Client: How does a nanobody grip a mostly helical surface where exposed hydrophobic side chains sit among charged ones? My target is a DUF6455 domain-containing protein from Roseobacteraceae.

The target sequence: MTDRTKTRRHAALLDGAARRAGVDLQEAAIAGALPFEGIGEAMQRCMACDDPDACARWQDSVCGVLPAGADGLPGFCRNRSLMAELGRQGG

The starting nanobody: QVQLQESGGGLVQAGGSLRLSCAASGSTISNNMVGWYRQAPGKQREFVAISLGERTRLAGSVKGRFTISRDNAKNTVYLQMNSLEPEDTAVYYCNVLEYYLGYWGQGTQVTVSA

Folding the sequences together gives this model.
């Protein structure tokens, strides 16, 4: 029924994946590394994900930041390229 | 559903000041990223200001003249515009990111005359 429940879930998944890749999306936006439109696009890509349950299960199996950074994100993640870009810029 | 209503625009002489307001409903702004953009006729929409919690960032062209602030009790975002110039003439839009989705108001016109 409510789009807010789906939106809230995908926002949590997006943040969770980003953090495991060593990326803080809100900090990137405030620092100017990621424009407002870029965050919205990342969220739209996440909401278009075919299997959010697989993403949630994967995140439950991972503690902390991945040794490989964005390269360790699942292949189904539509935001792998963005996370890799932000990880390189943030160092 | 998040809804935004801008107000405070109008006609002002160069050197003057205006304060824009953006009242939000359907969500609280206290933990959300909020910002202001503007669009002049025939130009692309441009970034003006962004705020998250106590952190802010202003566009270089308005730094020192504009200030973004918020009143969480009124669920309202403000843009204080001082030392206005004719080049600041534009429609000003507020924006809120709720769960990373952006919501926009309908805009308020600011016109700065020489």
């Amino acid at each position: 029924m409510t789009d807010r429940t789906k939106t809230r879930r995908h926002a949590a998944l997006l943040d969770g994946a980003a953090r495991r890749a060593g990326v803080d999306l809100q900090e990137a936006a405030i620092a100017g590394a990621l424009p407002f439109e870029g965050i919205g696009e990342a969220m739209q890509r996440c909401m278009a994900c075919d299997d959010p349950d697989a993403c949630a299960r994967w995140q439950d199996s991972v503690c902390g930041v991945l040794p490989a950074g964005a390269d360790g994100l699942p292949g189904f993640c539509r935001n792998r390229s963005l996370m890799a870009e932000l990880g390189r810029q943030g160092g | 559903q998040v809804q935004l209503q801008e107000s405070g625009g109008g006609l002002v002489q160069a050197g003057g000041s205006l304060r824009l307001s953006c009242a939000a409903s359907g969500s609280t702004i206290s933990n959300n990223m909020v910002g202001w953009y503007r669009q002049a006729p025939g130009k692309q929409r441009e970034f003006v200001a962004i705020s998250l919690g106590e952190r802010t960032r202003l566009a270089g062209s308005v730094k020192g003249r504009f200030t973004i602030s918020r009143d969480n009790a009124k669920n309202t975002v403000y843009l204080q515009m001082n030392s206005l110039e004719p080049e600041d003439t534009a429609v000003y839009y507020c924006n809120v990111l709720e769960y990373y989705l952006g919501y926009w108001g309908q805009g308020t016109q600011v016109t700065v005359s020489a």

Consultant: It has to cover target Ile30, Phe36, Ile39 and Met43 while accommodating the charges of Arg8, Asp15, Glu27 and Glu37. All structures and binding effects here are computed, not measured. Numbering is sequential along each chain, with no antibody scheme. Each mutant is built on and compared with the incumbent, the best design so far.

Client: Is Ser27Gly/Leu101Val a gain or a loss for binding?

Consultant: Seemingly neither, by prediction. Binder Ser27, in CDR1, only grazes target Arg4, so glycine gives up little. In CDR3, the shorter Val101 keeps target Thr7 and Met43 but misses Gln44. The salt bridge from binder Arg45 to target Glu37 also goes, without evident cost. The starting design remains the incumbent.

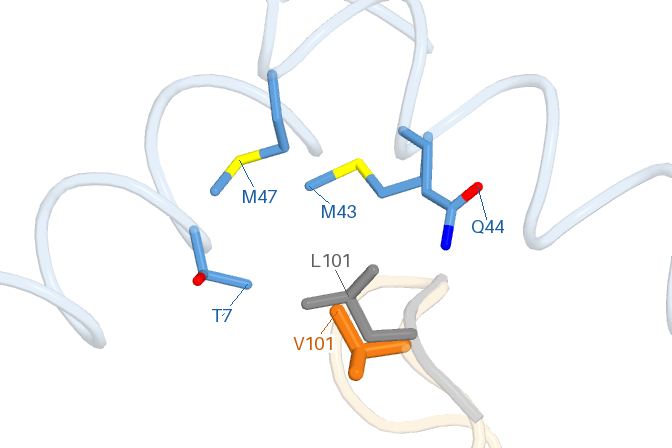
Leu101Val beside target Thr7, Met43 and Gln44, with the old side chain gray, the new one orange and target residues blue. These views use one predicted model apiece and draw its polar contacts as dashes; some don't hold up in repeat predictions, and the text doesn't count them.

Client: If I introduce Leu52Gln/Tyr99Phe, does binding go down?

Consultant: No, it is predicted to hold steady, so the incumbent stays. In CDR2, Gln52 hydrogen-bonds to target Gln26, where leucine packed. In CDR3, Phe99 still lies against target Thr7, Arg8 and Ala11, but without a hydroxyl it loses the hydrogen bond to Arg8.

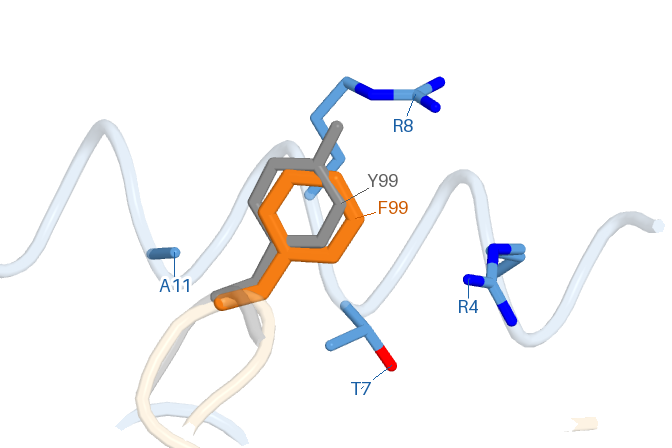
Tyr99Phe near target Thr7, Arg8 and Ala11.

Client: What does Val34Thr do to affinity?

Consultant: It leaves predicted affinity alone and is not kept. Either side chain at this CDR1 position merely brushes target Phe36. Target Glu37 trades its salt bridge with binder Arg45 for a hydrogen bond and packing with binder Tyr37, perhaps an even exchange.

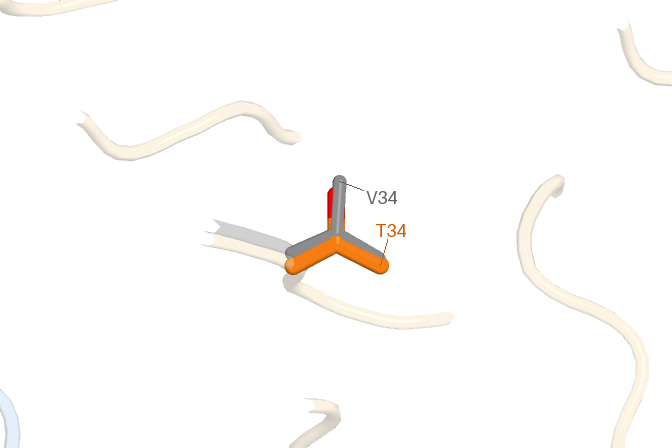
Val34Thr, with no target residue close enough to be drawn.

Client: What is the expected outcome of Arg55Gln/Tyr100Phe?

Consultant: Probably unchanged binding, with the incumbent staying. In CDR2, Gln55 loses the salt bridge to target Glu27 but still covers Ile30. In CDR3, Phe100 loses the hydrogen bond to target Asp15, but keeps its seat among Ala11, Ile39 and Met43 and adds Leu14. Packing may matter more than polar bonds at these positions.

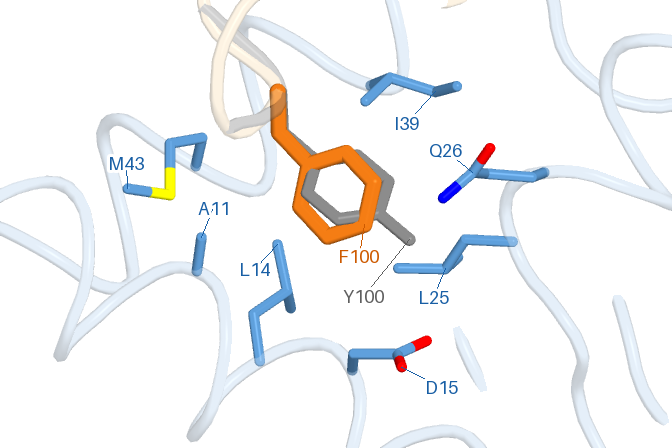
Tyr100Phe among target Ala11, Leu14, Asp15, Ile39 and Met43.

Client: Is Leu97Met/Leu101Lys deleterious?

Consultant: No, it is neutral in the predictions, and is not adopted. In CDR3, Met97 covers target Phe36 and Ile39 as leucine does. Lys101 abandons target Met43 and Gln44 and only skims Thr7, which suggests that leucine's packing there contributes little.

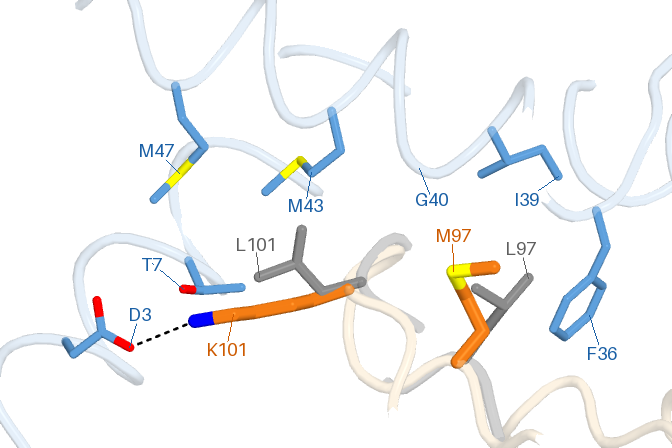
Leu97Met/Leu101Lys near target Thr7, Phe36, Ile39 and Met43.

Client: Would Asn32Lys/Leu97Ile be a gain or a loss?

Consultant: A predicted gain, and it becomes the incumbent. Neither residue at CDR1 position 32 has a lasting target contact, and Ile97 meets the same target Phe36 and Ile39 as leucine. Binder Met33 gains target Ile30, while binder Glu98 loses its salt bridge to target Arg4 and binder Tyr100 leaves target Gln26. Isoleucine's branching near the backbone might settle CDR3, but this pair cannot assign the credit.

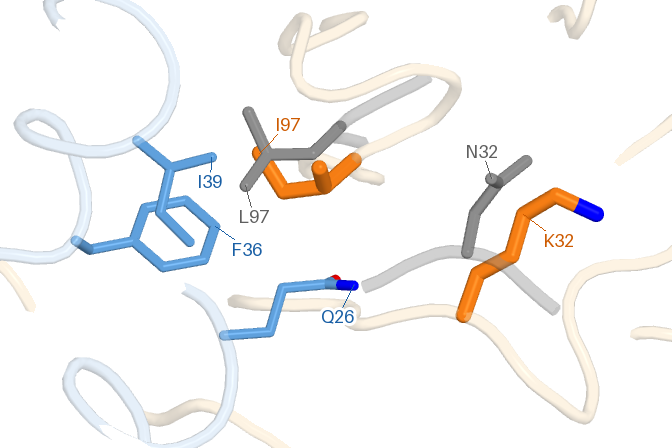
Leu97Ile/Asn32Lys with target Gln26, Phe36 and Ile39.

Client: If I add Asn95Asp/Ile97Val, does binding drop?

Consultant: No, computed binding stays level, and so the incumbent stands. Asp95, at the base of CDR3, rests against target Phe36 like the similarly shaped asparagine. Val97, a carbon shorter than isoleucine but branched the same way, keeps Phe36 and loses target Ile39.

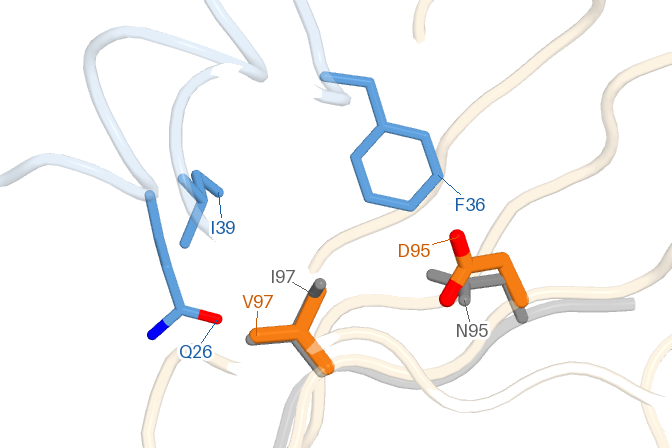
Ile97Val/Asn95Asp near target Phe36 and Ile39.

Client: What does Tyr99Ala/Leu101Phe do to affinity?

Consultant: It reduces predicted affinity and is set aside. Tyr99 spans target Thr7, Arg8 and Ala11, whereas alanine scarcely reaches Ala11 and Met43. Phe101 keeps target Met43 and adds Thr7. Either the lost coverage at 99 or the extra bulk at 101 could be responsible.

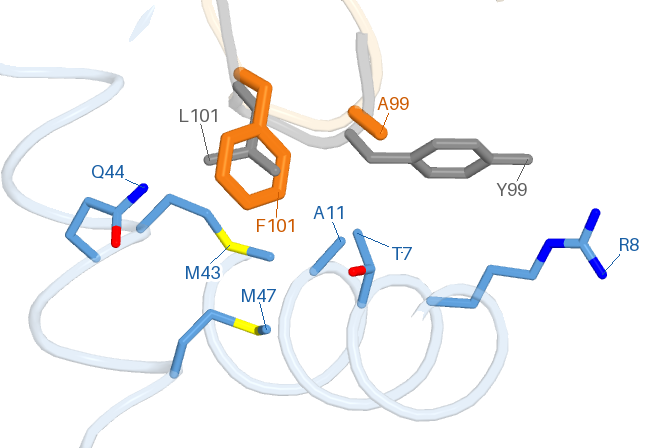
Leu101Phe/Tyr99Ala beside target Thr7, Arg8, Ala11 and Met43.

Client: What should I expect from Arg55Tyr/Tyr100His?

Consultant: Greatly diminished binding is predicted, so it is dropped. The complex is too uncertain for new contacts to be read. The edits remove Arg55, which engages target Glu27 and Ile30, and Tyr100, which sits among target Ala11, Leu14, Leu25, Ile39 and Met43 and bonds to Asp15. A smaller, more polar histidine may suit that pocket poorly, though Tyr55 could also be to blame.

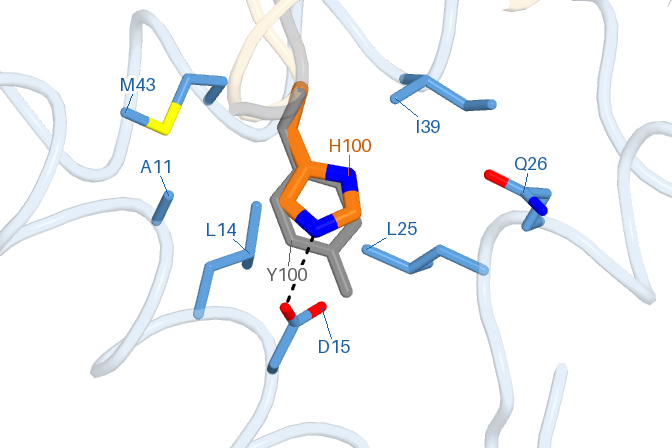
Tyr100His at the site formed by target Leu14, Asp15, Leu25, Ile39 and Met43.

Client: Is Gly102Ile deleterious?

Consultant: No, it is computed to be advantageous, and is carried forward. Gly102, in CDR3, has no stable target contact, while isoleucine packs against target Phe36 and Gly40. Having no side chain, Gly40 presumably leaves room on the helix that a hydrophobic group can fill.

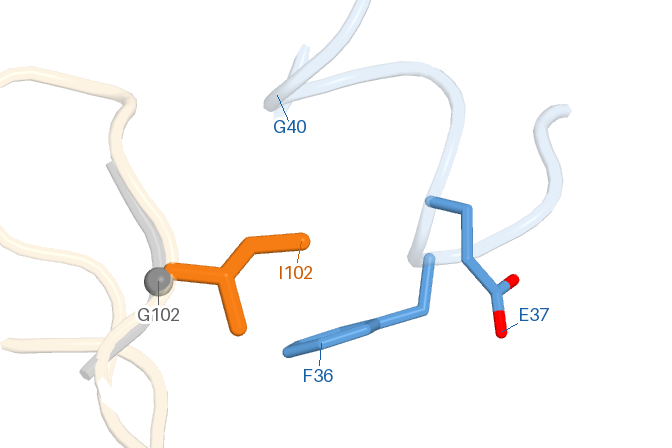
Gly102Ile beside target Phe36, Glu37 and Gly40.

Client: Is Ile97Leu/Ile102Gly a gain or a loss?

Consultant: Seemingly a loss, going by the predictions, so both isoleucines stay. Leu97 still meets target Phe36 and Ile39, but Gly102 gives up the packing on Phe36 and Gly40. That fits the value of Ile102, although position 97 may contribute too.

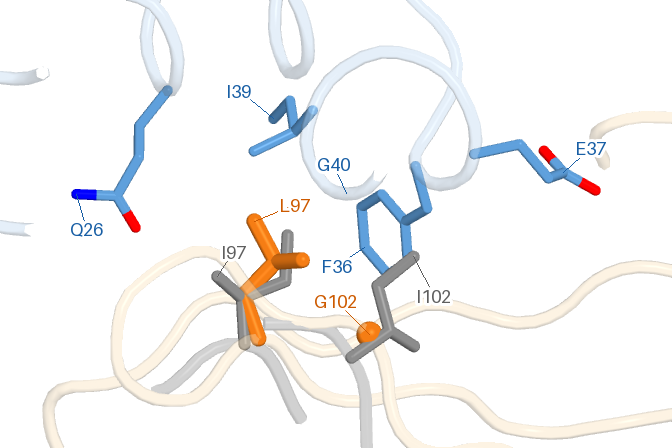
Ile97Leu/Ile102Gly near target Phe36, Ile39 and Gly40.

Client: If I introduce Asn95Phe/Tyr99Gln, does binding go down?

Consultant: No, predicted binding goes up, and this is the new incumbent. Phe95 puts an aromatic ring where asparagine met target Phe36. Binder framework Phe47 joins it there, as binder Met33 and Ile97 lose that contact. Gln99 keeps only target Thr7, giving up Ala11 and both packing and a hydrogen bond with Arg8. Aromatic clustering could explain the gain, but neither edit is isolated.

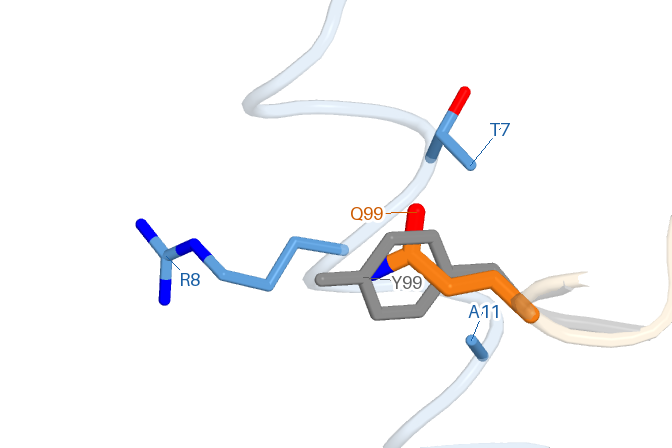
Tyr99Gln near target Thr7, Arg8 and Ala11.

Client: What does Phe95Asn/Ile97Leu do to affinity?

Consultant: It leaves modelled affinity about where it is, and the incumbent holds. Asn95 still touches target Phe36, and Leu97 adds target Gln26 and Phe36 to Ile39. Binder Phe47 leaves Phe36, while binder Met33 and Ile50 move onto it. Apparently that ring can be covered in several ways, so Phe95 need not be essential.

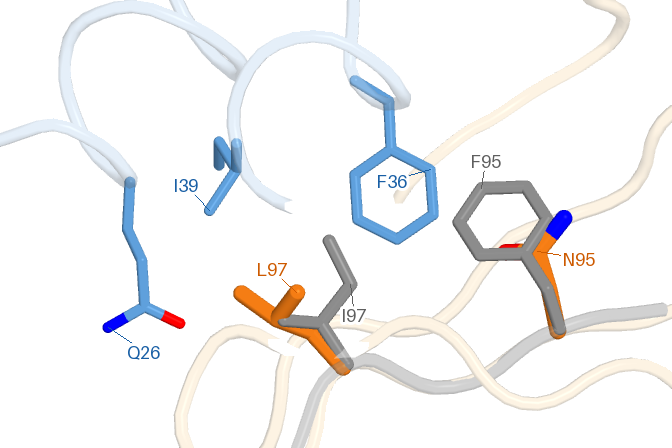
Ile97Leu/Phe95Asn with target Gln26, Phe36 and Ile39.

Client: What is the expected outcome of Met33Ile/Ile50Leu?

Consultant: Probably unchanged binding, so neither edit is kept. In CDR1, Met33 reaches target Gln26, Ala29 and Ile30, while the shorter isoleucine keeps only Gln26, adding a backbone hydrogen bond to it. In CDR2, Leu50 covers target Ile30 as isoleucine does. Binder Ile97 regains target Phe36, which may offset the lost packing.

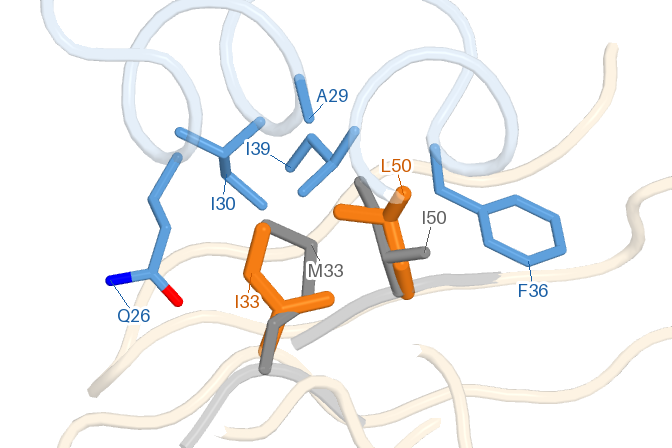
Met33Ile/Ile50Leu near target Gln26, Ala29, Ile30 and Phe36.

Client: Is Ile97Leu on its own deleterious?

Consultant: Yes, it is predicted to be, and Ile97 stays. Leucine touches more of the target, adding Gln26 and Phe36 to Ile39, but binder Phe47 loses Phe36 and binder Ile102 loses target Glu37. Isoleucine may fit its neighbours better. Since leucine is tolerated alongside Asn95, the preference seems to depend on context.

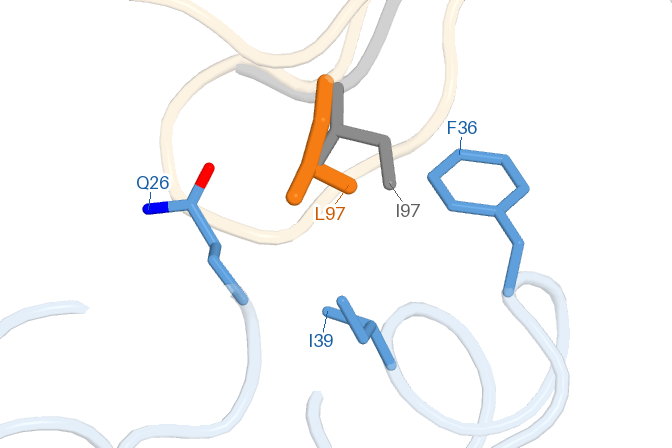
Ile97Leu beside target Gln26, Phe36 and Ile39.

Client: Is Arg55Asn a gain or a loss?

Consultant: A predicted loss, so Arg55 stays. Arginine forms a salt bridge with target Glu27 and lies across Ile30, while the short asparagine hardly reaches either. The contacts of binder Phe47 with target Phe36 and binder Ile102 with target Glu37 also go. Glutamine, paired with Phe100, keeps Ile30 without the salt bridge and is tolerated, so reach may count for more than charge.

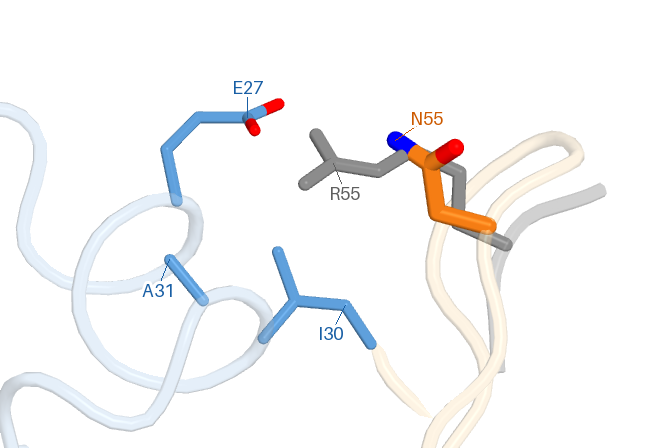
Arg55Asn near target Glu27, Ile30 and Ala31.

Client: Which design comes out best overall?

Consultant: The one carrying Asn32Lys/Asn95Phe/Leu97Ile/Tyr99Gln/Gly102Ile. It is predicted to bind far better than the start, with a confidently modelled interface.

Its sequence: QVQLQESGGGLVQAGGSLRLSCAASGSTISNKMVGWYRQAPGKQREFVAISLGERTRLAGSVKGRFTISRDNAKNTVYLQMNSLEPEDTAVYYCFVIEQYLIYWGQGTQVTVSA

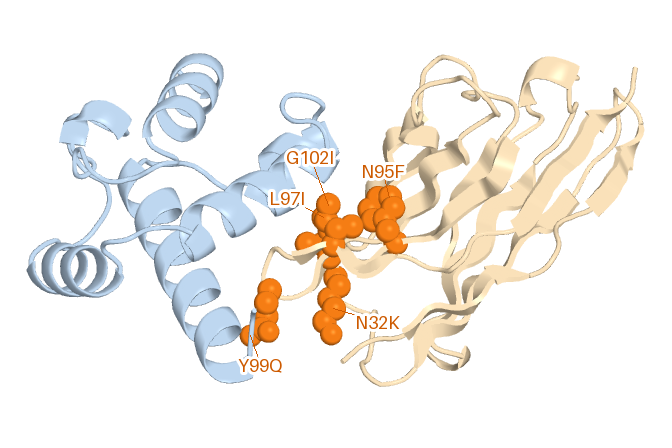
The whole final complex, with the target pale blue, the binder pale orange and side chains that differ from the start as orange spheres.

Client: What does this target want from a binder?

Consultant: The predictions favor hydrophobic coverage of three areas. Target Phe36 is surrounded by binder Tyr37, Phe47, Phe95, Trp104 and Ile102, with Ile102 the clearest single gain and Ile97 preferred next door against target Ile39. The pocket lined by target Leu14, Leu25, Ile39 and Met43 takes a large aromatic at binder position 100, tyrosine or apparently phenylalanine. Target Ile30 is covered by binder Met33, Ile50, Leu52, Arg57 and a long side chain at 55, with Arg55 also pairing with target Glu27.

Binder positions 27, 34 and 101 tolerate some change, and position 99 does not need a ring. The predictions argue against glycine at 102, asparagine at 55, leucine at 97 alongside Phe95, and the pairs Tyr99Ala/Leu101Phe and, above all, Arg55Tyr/Tyr100His.